Client: The target is methylmalonyl-CoA epimerase, from the candidate phyla of bacteria.

Target sequence: MIKKFNHISIAVSNLEKSKKVFEEIFNKKCDMEVDVPDQKVKVAMFDIGGVLFEIIQPTDMESSIAQFVDNRGNALHHIAVSVDDIQKTIEEFIAKGYRMIDQKPRMGAEGHPIAFMHPKSSDGILIEFVEEKEEKKNE

Starting minibinder: MSPYKRWLFRMIRKYARELIRKGAQEEFAREVLRAVDEDPDMPTDDLEAYLMVLTIPGRDYAKANQ

Consultant: All structures and binding outcomes here are computed predictions, not measurements.

Client: The first design changes binder Gly58 to Leu. The glycine's backbone hydrogen-bonds to target Gln39. Which way does predicted binding move?

Consultant: Nowhere; it stays about flat. Leucine keeps the backbone bond, which needs no particular side chain, but finds no packing of its own. The starting design remains the parent.

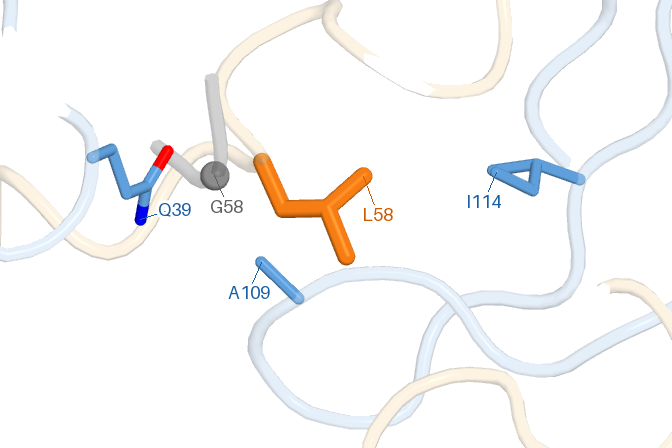
Gly58 to Leu near target Gln39, Ala109 and Ile114, with the old side chain gray, the new one orange and target residues blue. Here and below, any dashes link polar atoms that lie close in one sampled model; only those that persist from model to model count as bonds in the text.

Client: Next come Leu51 to Lys, Met52 to Leu and Ile56 to Leu, in the binder's third helix. On the target, Leu51 touches Ser64; Met52 touches Phe68, His77 and Leu126; and Ile56 touches His77, His78 and Phe116. Do these mutations impair binding?

Consultant: No, predicted binding is left intact, and the parent stays. Lys51 hydrogen-bonds to target Gln67, Leu52 loses His77, and Leu56 keeps the isoleucine's partners. Similar hydrophobic side chains seem acceptable at 52 and 56.

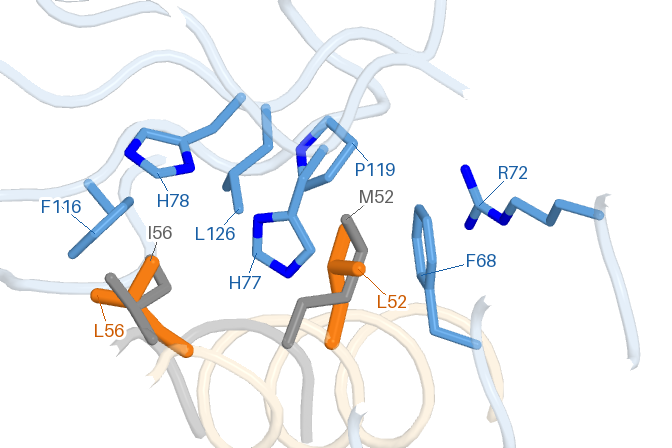
Met52 to Leu and Ile56 to Leu near target Phe68, His77, His78, Phe116 and Leu126.

Client: Take Phe28 to His, Ala49 to Asn and Lys63 to Glu. Phe28 lies against target Ile101, Asp102 and Arg106, Ala49 against His118 and Pro119, and Lys63 has no lasting contact. Indicate the direction of any change.

Consultant: Downward: predicted binding deteriorates, and the design is dropped. No reliable complex emerges. Making nonpolar contacts polar may be costly, but the mutations cannot be separated.

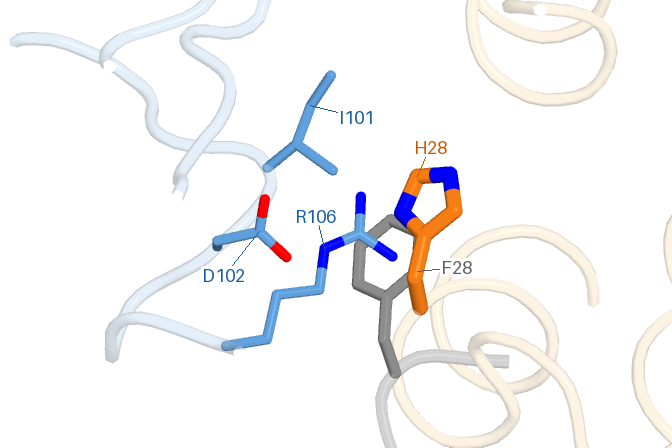
Phe28 to His near target Ile101, Asp102 and Arg106.

Client: Binder Tyr61 covers target Val34, Val36, Val43 and Met45. What is the expected outcome of Tyr61 to Leu?

Consultant: Predicted binding is essentially unchanged, so the parent stands. Leucine reaches only Val36 and Val43, suggesting that partial coverage of this hydrophobic patch suffices here.

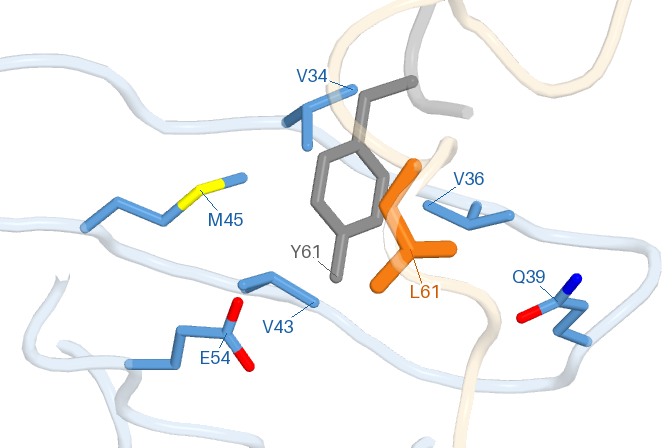
Tyr61 to Leu near target Val34, Val36, Val43 and Met45.

Client: Gln25, in a binder loop, rests on target Arg106 and hydrogen-bonds to it and to the Met107 backbone. With Gln25 to Gly, is binding less or more avid than the parent's?

Consultant: About equally avid in the prediction, and the mutation is not kept. Glycine gives up those contacts, so they apparently contribute little, perhaps because water can satisfy the same groups.

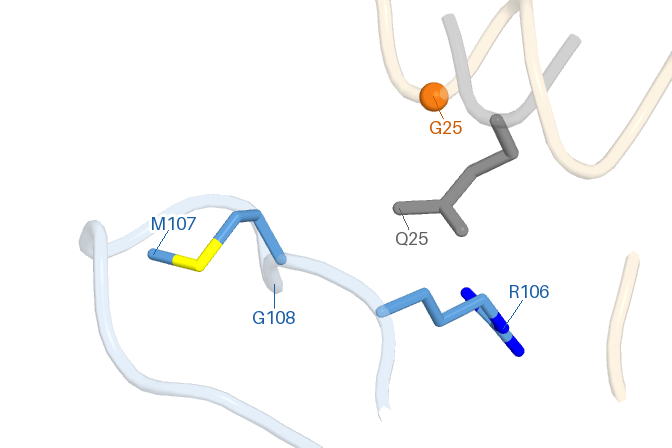
Gln25 to Gly near target Arg106, Met107 and Gly108.

Client: Trp7, in the binder's first helix, leans on target Ser64 and Gln67. Where does binding go with Trp7 to Tyr?

Consultant: It is predicted to stay level, leaving the parent in place. Tyrosine loses Ser64 but still touches Gln67 and hydrogen-bonds to it, plausibly an even trade on this polar surface.

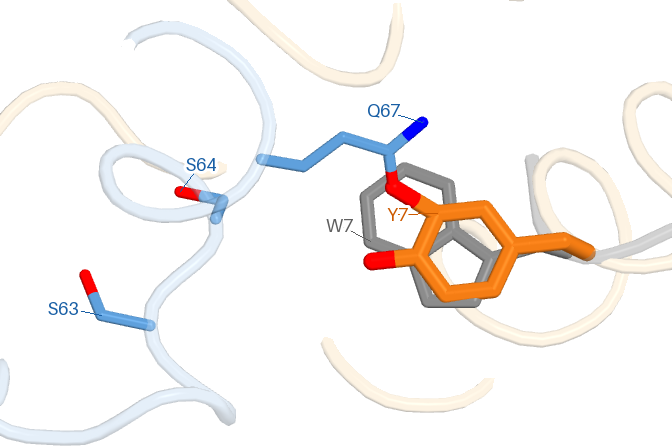
Trp7 to Tyr near target Ser63, Ser64 and Gln67.

Client: Binder Lys63, late in the third helix, holds nothing steadily. Does Lys63 to Met impair binding?

Consultant: No, it improves predicted binding, and this design becomes the parent. Methionine settles against target Glu110. An uncharged, flexible chain may lie on the surface more readily than lysine, whose charge favors water.

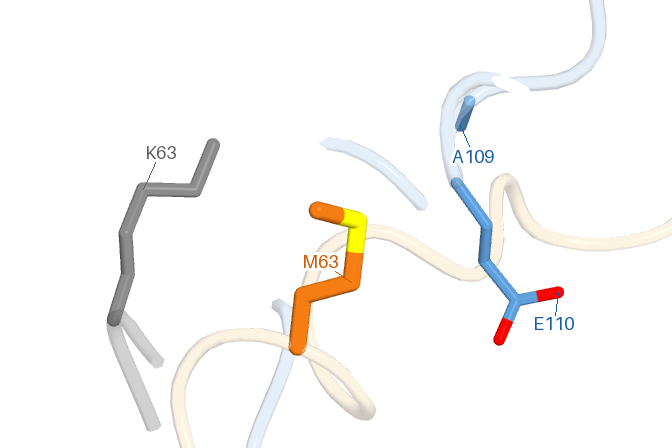
Lys63 to Met near target Ala109 and Glu110, with the old binder laid onto the new pose.

Client: Now Glu31 to Arg, Arg59 to Ile and Ala62 to Gly. Glu31 forms a salt bridge with target Lys104. Arg59 touches His7 and pairs with Glu54 and Glu110, while Ala62 grazes Met45 and Glu110. In which direction does binding change, if any?

Consultant: Upward: predicted binding improves, and all three enter the parent. Arg31 pairs with target Asp102, though it sits near the positive Arg106, and Gly62 makes no lasting contact. Ile59 packs against target Val36 and Val43, which binder Tyr61 leaves for Met32. Hydrophobic packing may be worth more than the lost salt bridges, but no mutation can take sole credit.

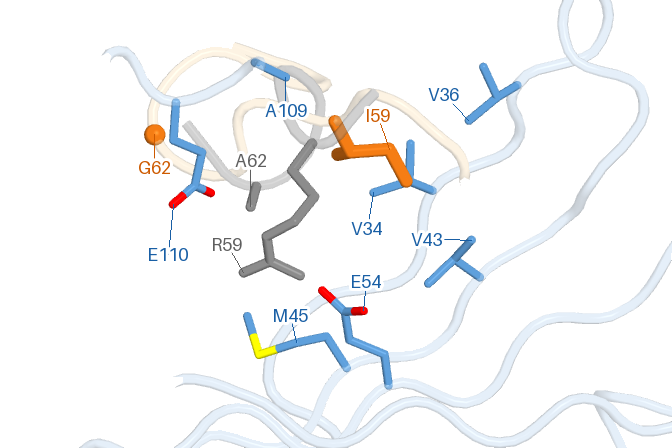
Arg59 to Ile and Ala62 to Gly near target Val36, Val43, Met45, Glu54 and Glu110.

Client: What should I expect from Phe28 to Tyr, Asp46 to Trp and Ile56 to Tyr? On the target, Phe28 meets Ile101, Asp102 and Arg106; Asp46 pairs with Arg99 and hydrogen-bonds to His118; and Ile56 meets His77, His78 and Phe116.

Consultant: Predicted binding is much diminished, with no dependable pose, so the parent stays. Every side chain grows and the charge at 46 disappears, making crowding or the lost salt bridge plausible causes.

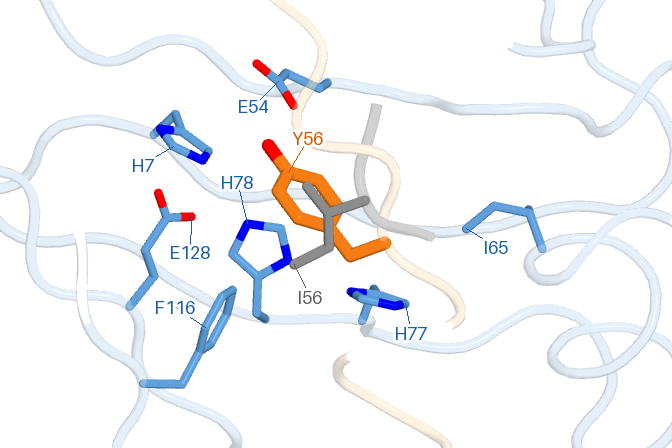
Ile56 to Tyr near target His77, His78 and Phe116.

Client: Consider Ala49 to Lys, Gly58 to Val and Asp60 to Ile. Ala49 nestles against target Ile101, His118 and Pro119, Gly58 bonds to Gln39 through its backbone, and Asp60 touches the like-charged Glu110. Is binding less or more avid?

Consultant: Far less avid, by prediction, and the design is discarded. Without a credible complex the cause is uncertain. Lysine may not fit alanine's space, and beta-branched valine and isoleucine may disturb the helix.

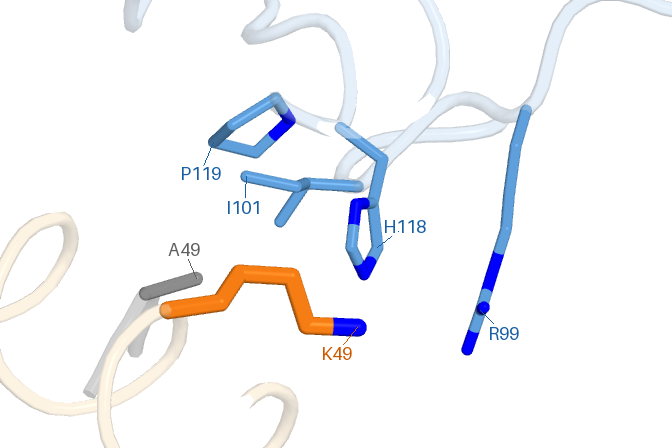
Ala49 to Lys near target Arg99, Ile101, His118 and Pro119.

Client: Next are Lys22 to Arg, Phe28 to Gln and Asn65 to Ile. Lys22 binds target Asp38 by a salt bridge and a bond to its backbone. Phe28 sits on Ile101, Asp102 and Arg106, and Asn65 has no regular partner. Which way does binding move?

Consultant: Sharply downward in the prediction, with no trustworthy pose, and the parent holds. Arginine preserves the charge, so I suspect the loss of the ring at 28, though that mutation is not isolated.

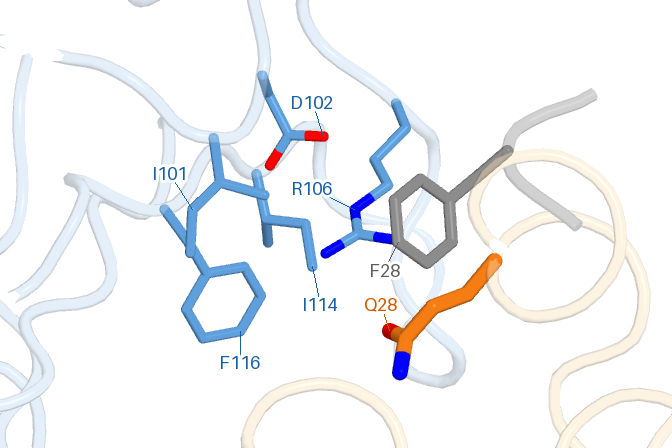
Phe28 to Gln near target Ile101, Asp102 and Arg106.

Client: Binder Glu18 brushes target Asp38, Lys22 pairs with it, and Ile59 contacts Val36 and Val43. Do Glu18 to Asp, Lys22 to Asn and Ile59 to Ala impair binding?

Consultant: Yes, predicted binding is severely impaired, and none is kept. The binder finds no convincing placement. Removing both a complementary charge and hydrophobic bulk could explain that.

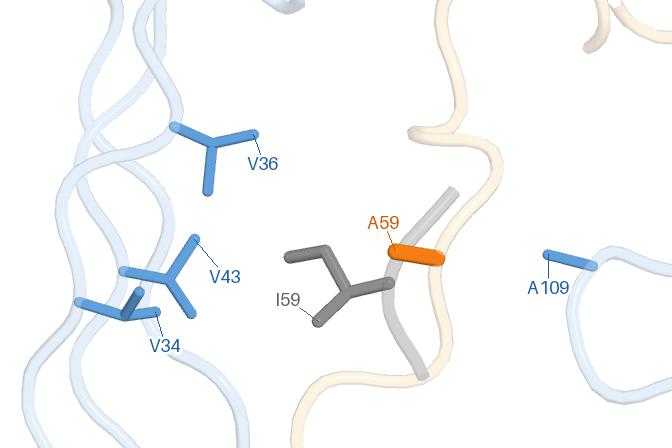
Ile59 to Ala near target Val34, Val36 and Val43.

Client: Take Asp45 to Pro, Tyr50 to Phe and Met52 to Leu. Asp45 pairs with target Lys120, Tyr50 rests on Ile101, and Met52 on Phe68, His77 and Leu126. Give the direction of any change.

Consultant: Downward: predicted binding deteriorates greatly, no reliable pose remains, and the parent stays. Leu52 is tolerated in an earlier combination and Phe50 retains the ring, so proline is my suspect. It removes a salt bridge and constrains the backbone.

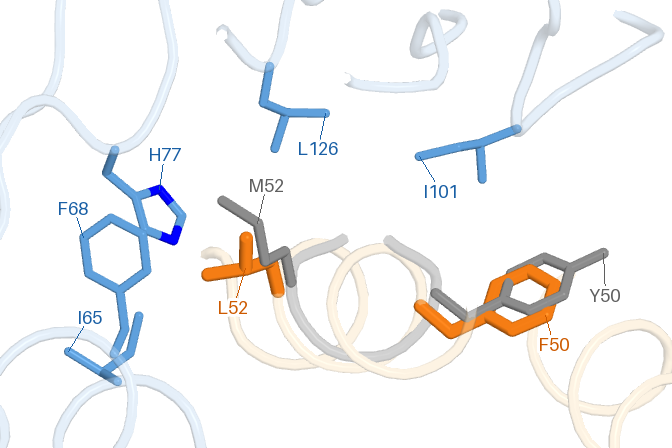
Met52 to Leu and Tyr50 to Phe near target Phe68, His77, Ile101 and Leu126.

Client: What is the likely outcome of Gln25 to Asp, Ala49 to Ser and Ile59 to Val? On the target, Gln25 bonds to Arg106 and the Met107 backbone; Ala49 touches Ile101, His118 and Pro119; and Ile59 touches Val36 and Val43.

Consultant: Binding is predicted to be far weaker, so these are dropped too. The complex is too uncertain to read, and the old contacts hardly explain so large a loss from such modest mutations.

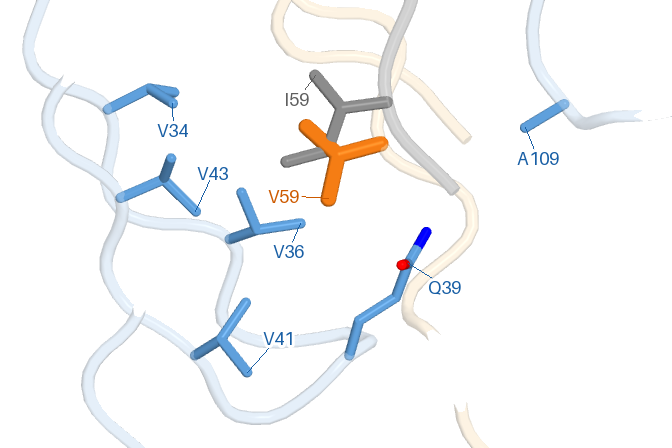
Ile59 to Val near target Val34, Val36, Val41 and Val43.

Client: On the current parent, Gly58 bonds through its backbone to target Gln39. Does Gly58 to Leu bind less or more avidly here?

Consultant: Far more avidly, in the prediction, and it becomes the parent. Leucine packs against Gln39 in place of the backbone bond. Binder Tyr4 gains target Gln67 and Asn71, and Trp7 gains Ser64, while Arg31 loses Asp102. The same mutation is neutral in the starting design, so its benefit depends on the mutations carried since. Leucine may stiffen the reworked helix and reseat the binder.

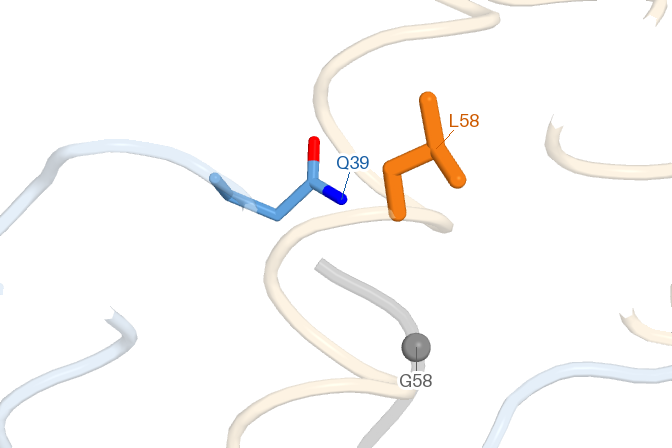
Gly58 to Leu beside target Gln39, with the old binder laid onto the new pose.

Client: Now Lys22 to Arg, Asp46 to Ala and Ala49 to Val. Lys22 pairs with target Asp38, Asp46 binds Arg99 and His118, and Ala49 touches His118. Where does binding move?

Consultant: Downward, by prediction, so the parent stays. Arg22 keeps the salt bridge and Val49 adds target Ile101 and Pro119, but Ala46 holds nothing. Binder Tyr15 and Glu18 also lose hydrogen bonds to the target. Losing the aspartate is a likely cause, though valine could be displacing the helix.

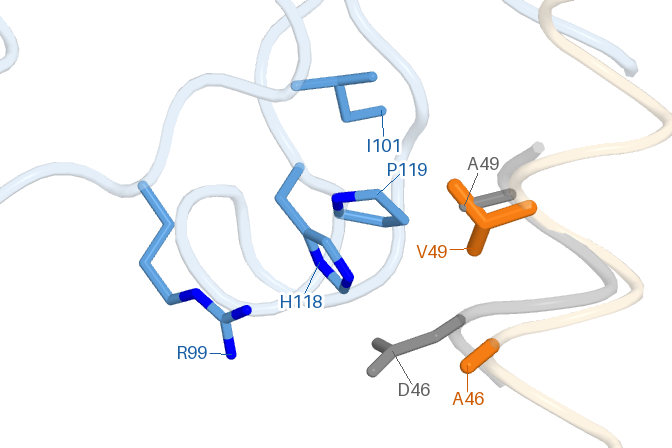
Ala49 to Val and Asp46 to Ala near target Arg99, Ile101, His118 and Pro119.

Client: Binder Val53 packs against target Ile101, Phe116 and Leu126, and its backbone bonds to Arg106. Does Val53 to Phe impair binding?

Consultant: Yes, predicted binding is badly impaired, and the mutation is rejected. Phenylalanine touches the same hydrophobic residues, but the backbone bond is gone. The ring is probably too large for a site that valine already fills.

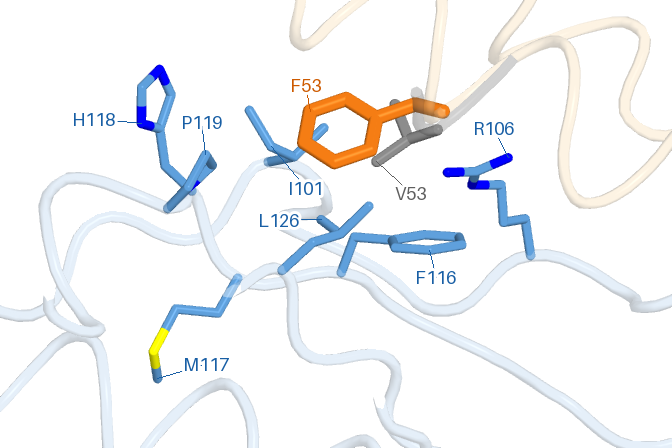
Val53 to Phe near target Ile101, Arg106, Phe116 and Leu126.

Client: Which design is best overall?

Consultant: The one carrying Glu31 to Arg, Gly58 to Leu, Arg59 to Ile, Ala62 to Gly and Lys63 to Met. It has a confidently modelled interface and is predicted to bind far better than the start.

Final sequence: MSPYKRWLFRMIRKYARELIRKGAQEEFARRVLRAVDEDPDMPTDDLEAYLMVLTIPLIDYGMANQ

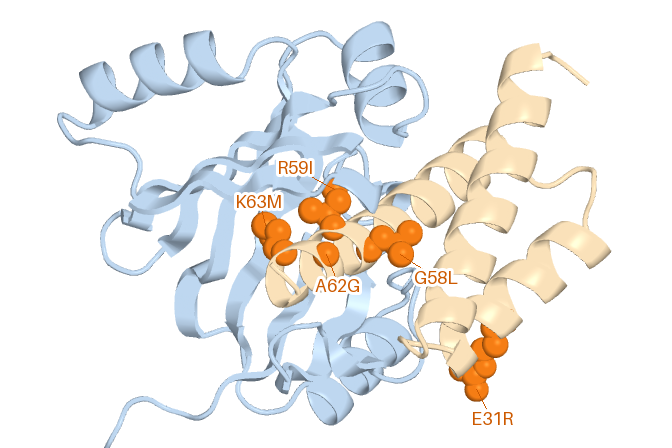
The whole final complex, with the target pale blue, the binder pale orange and side chains that differ from the start as orange spheres.

Client: What does this target want from a binder?

Consultant: The predictions favor a closely fitted hydrophobic face on the third helix. Binder Met52, Val53 and Ile56 cover target Phe68, His77, His78, Ile101, Phe116 and Leu126. Leucine appears acceptable at 52 and 56, but 53 should stay compact.

Further along, they favor Leu58, Ile59 and Met63 together. In the final model, Leu58 meets target Gln39, Ile59 lies against Gln39, Val41, Ile56 and Ile65, and Met63 has moved onto Val34 and Val43.

They also support keeping binder Phe28 against target Ile101, a small Ala49 against His118, and the charge pairs of binder Lys22, Asp45 and Asp46 with target Asp38, Lys120 and Arg99, respectively, although these positions change only in combinations. Binder positions 7, 25 and 61 tolerate substitution, at least in the starting design. The predictions argue most directly against a bulky ring at 53 and, more tentatively, against polar replacements at 28 and 49, a smaller side chain at 59, or losing the acids at 45 and 46.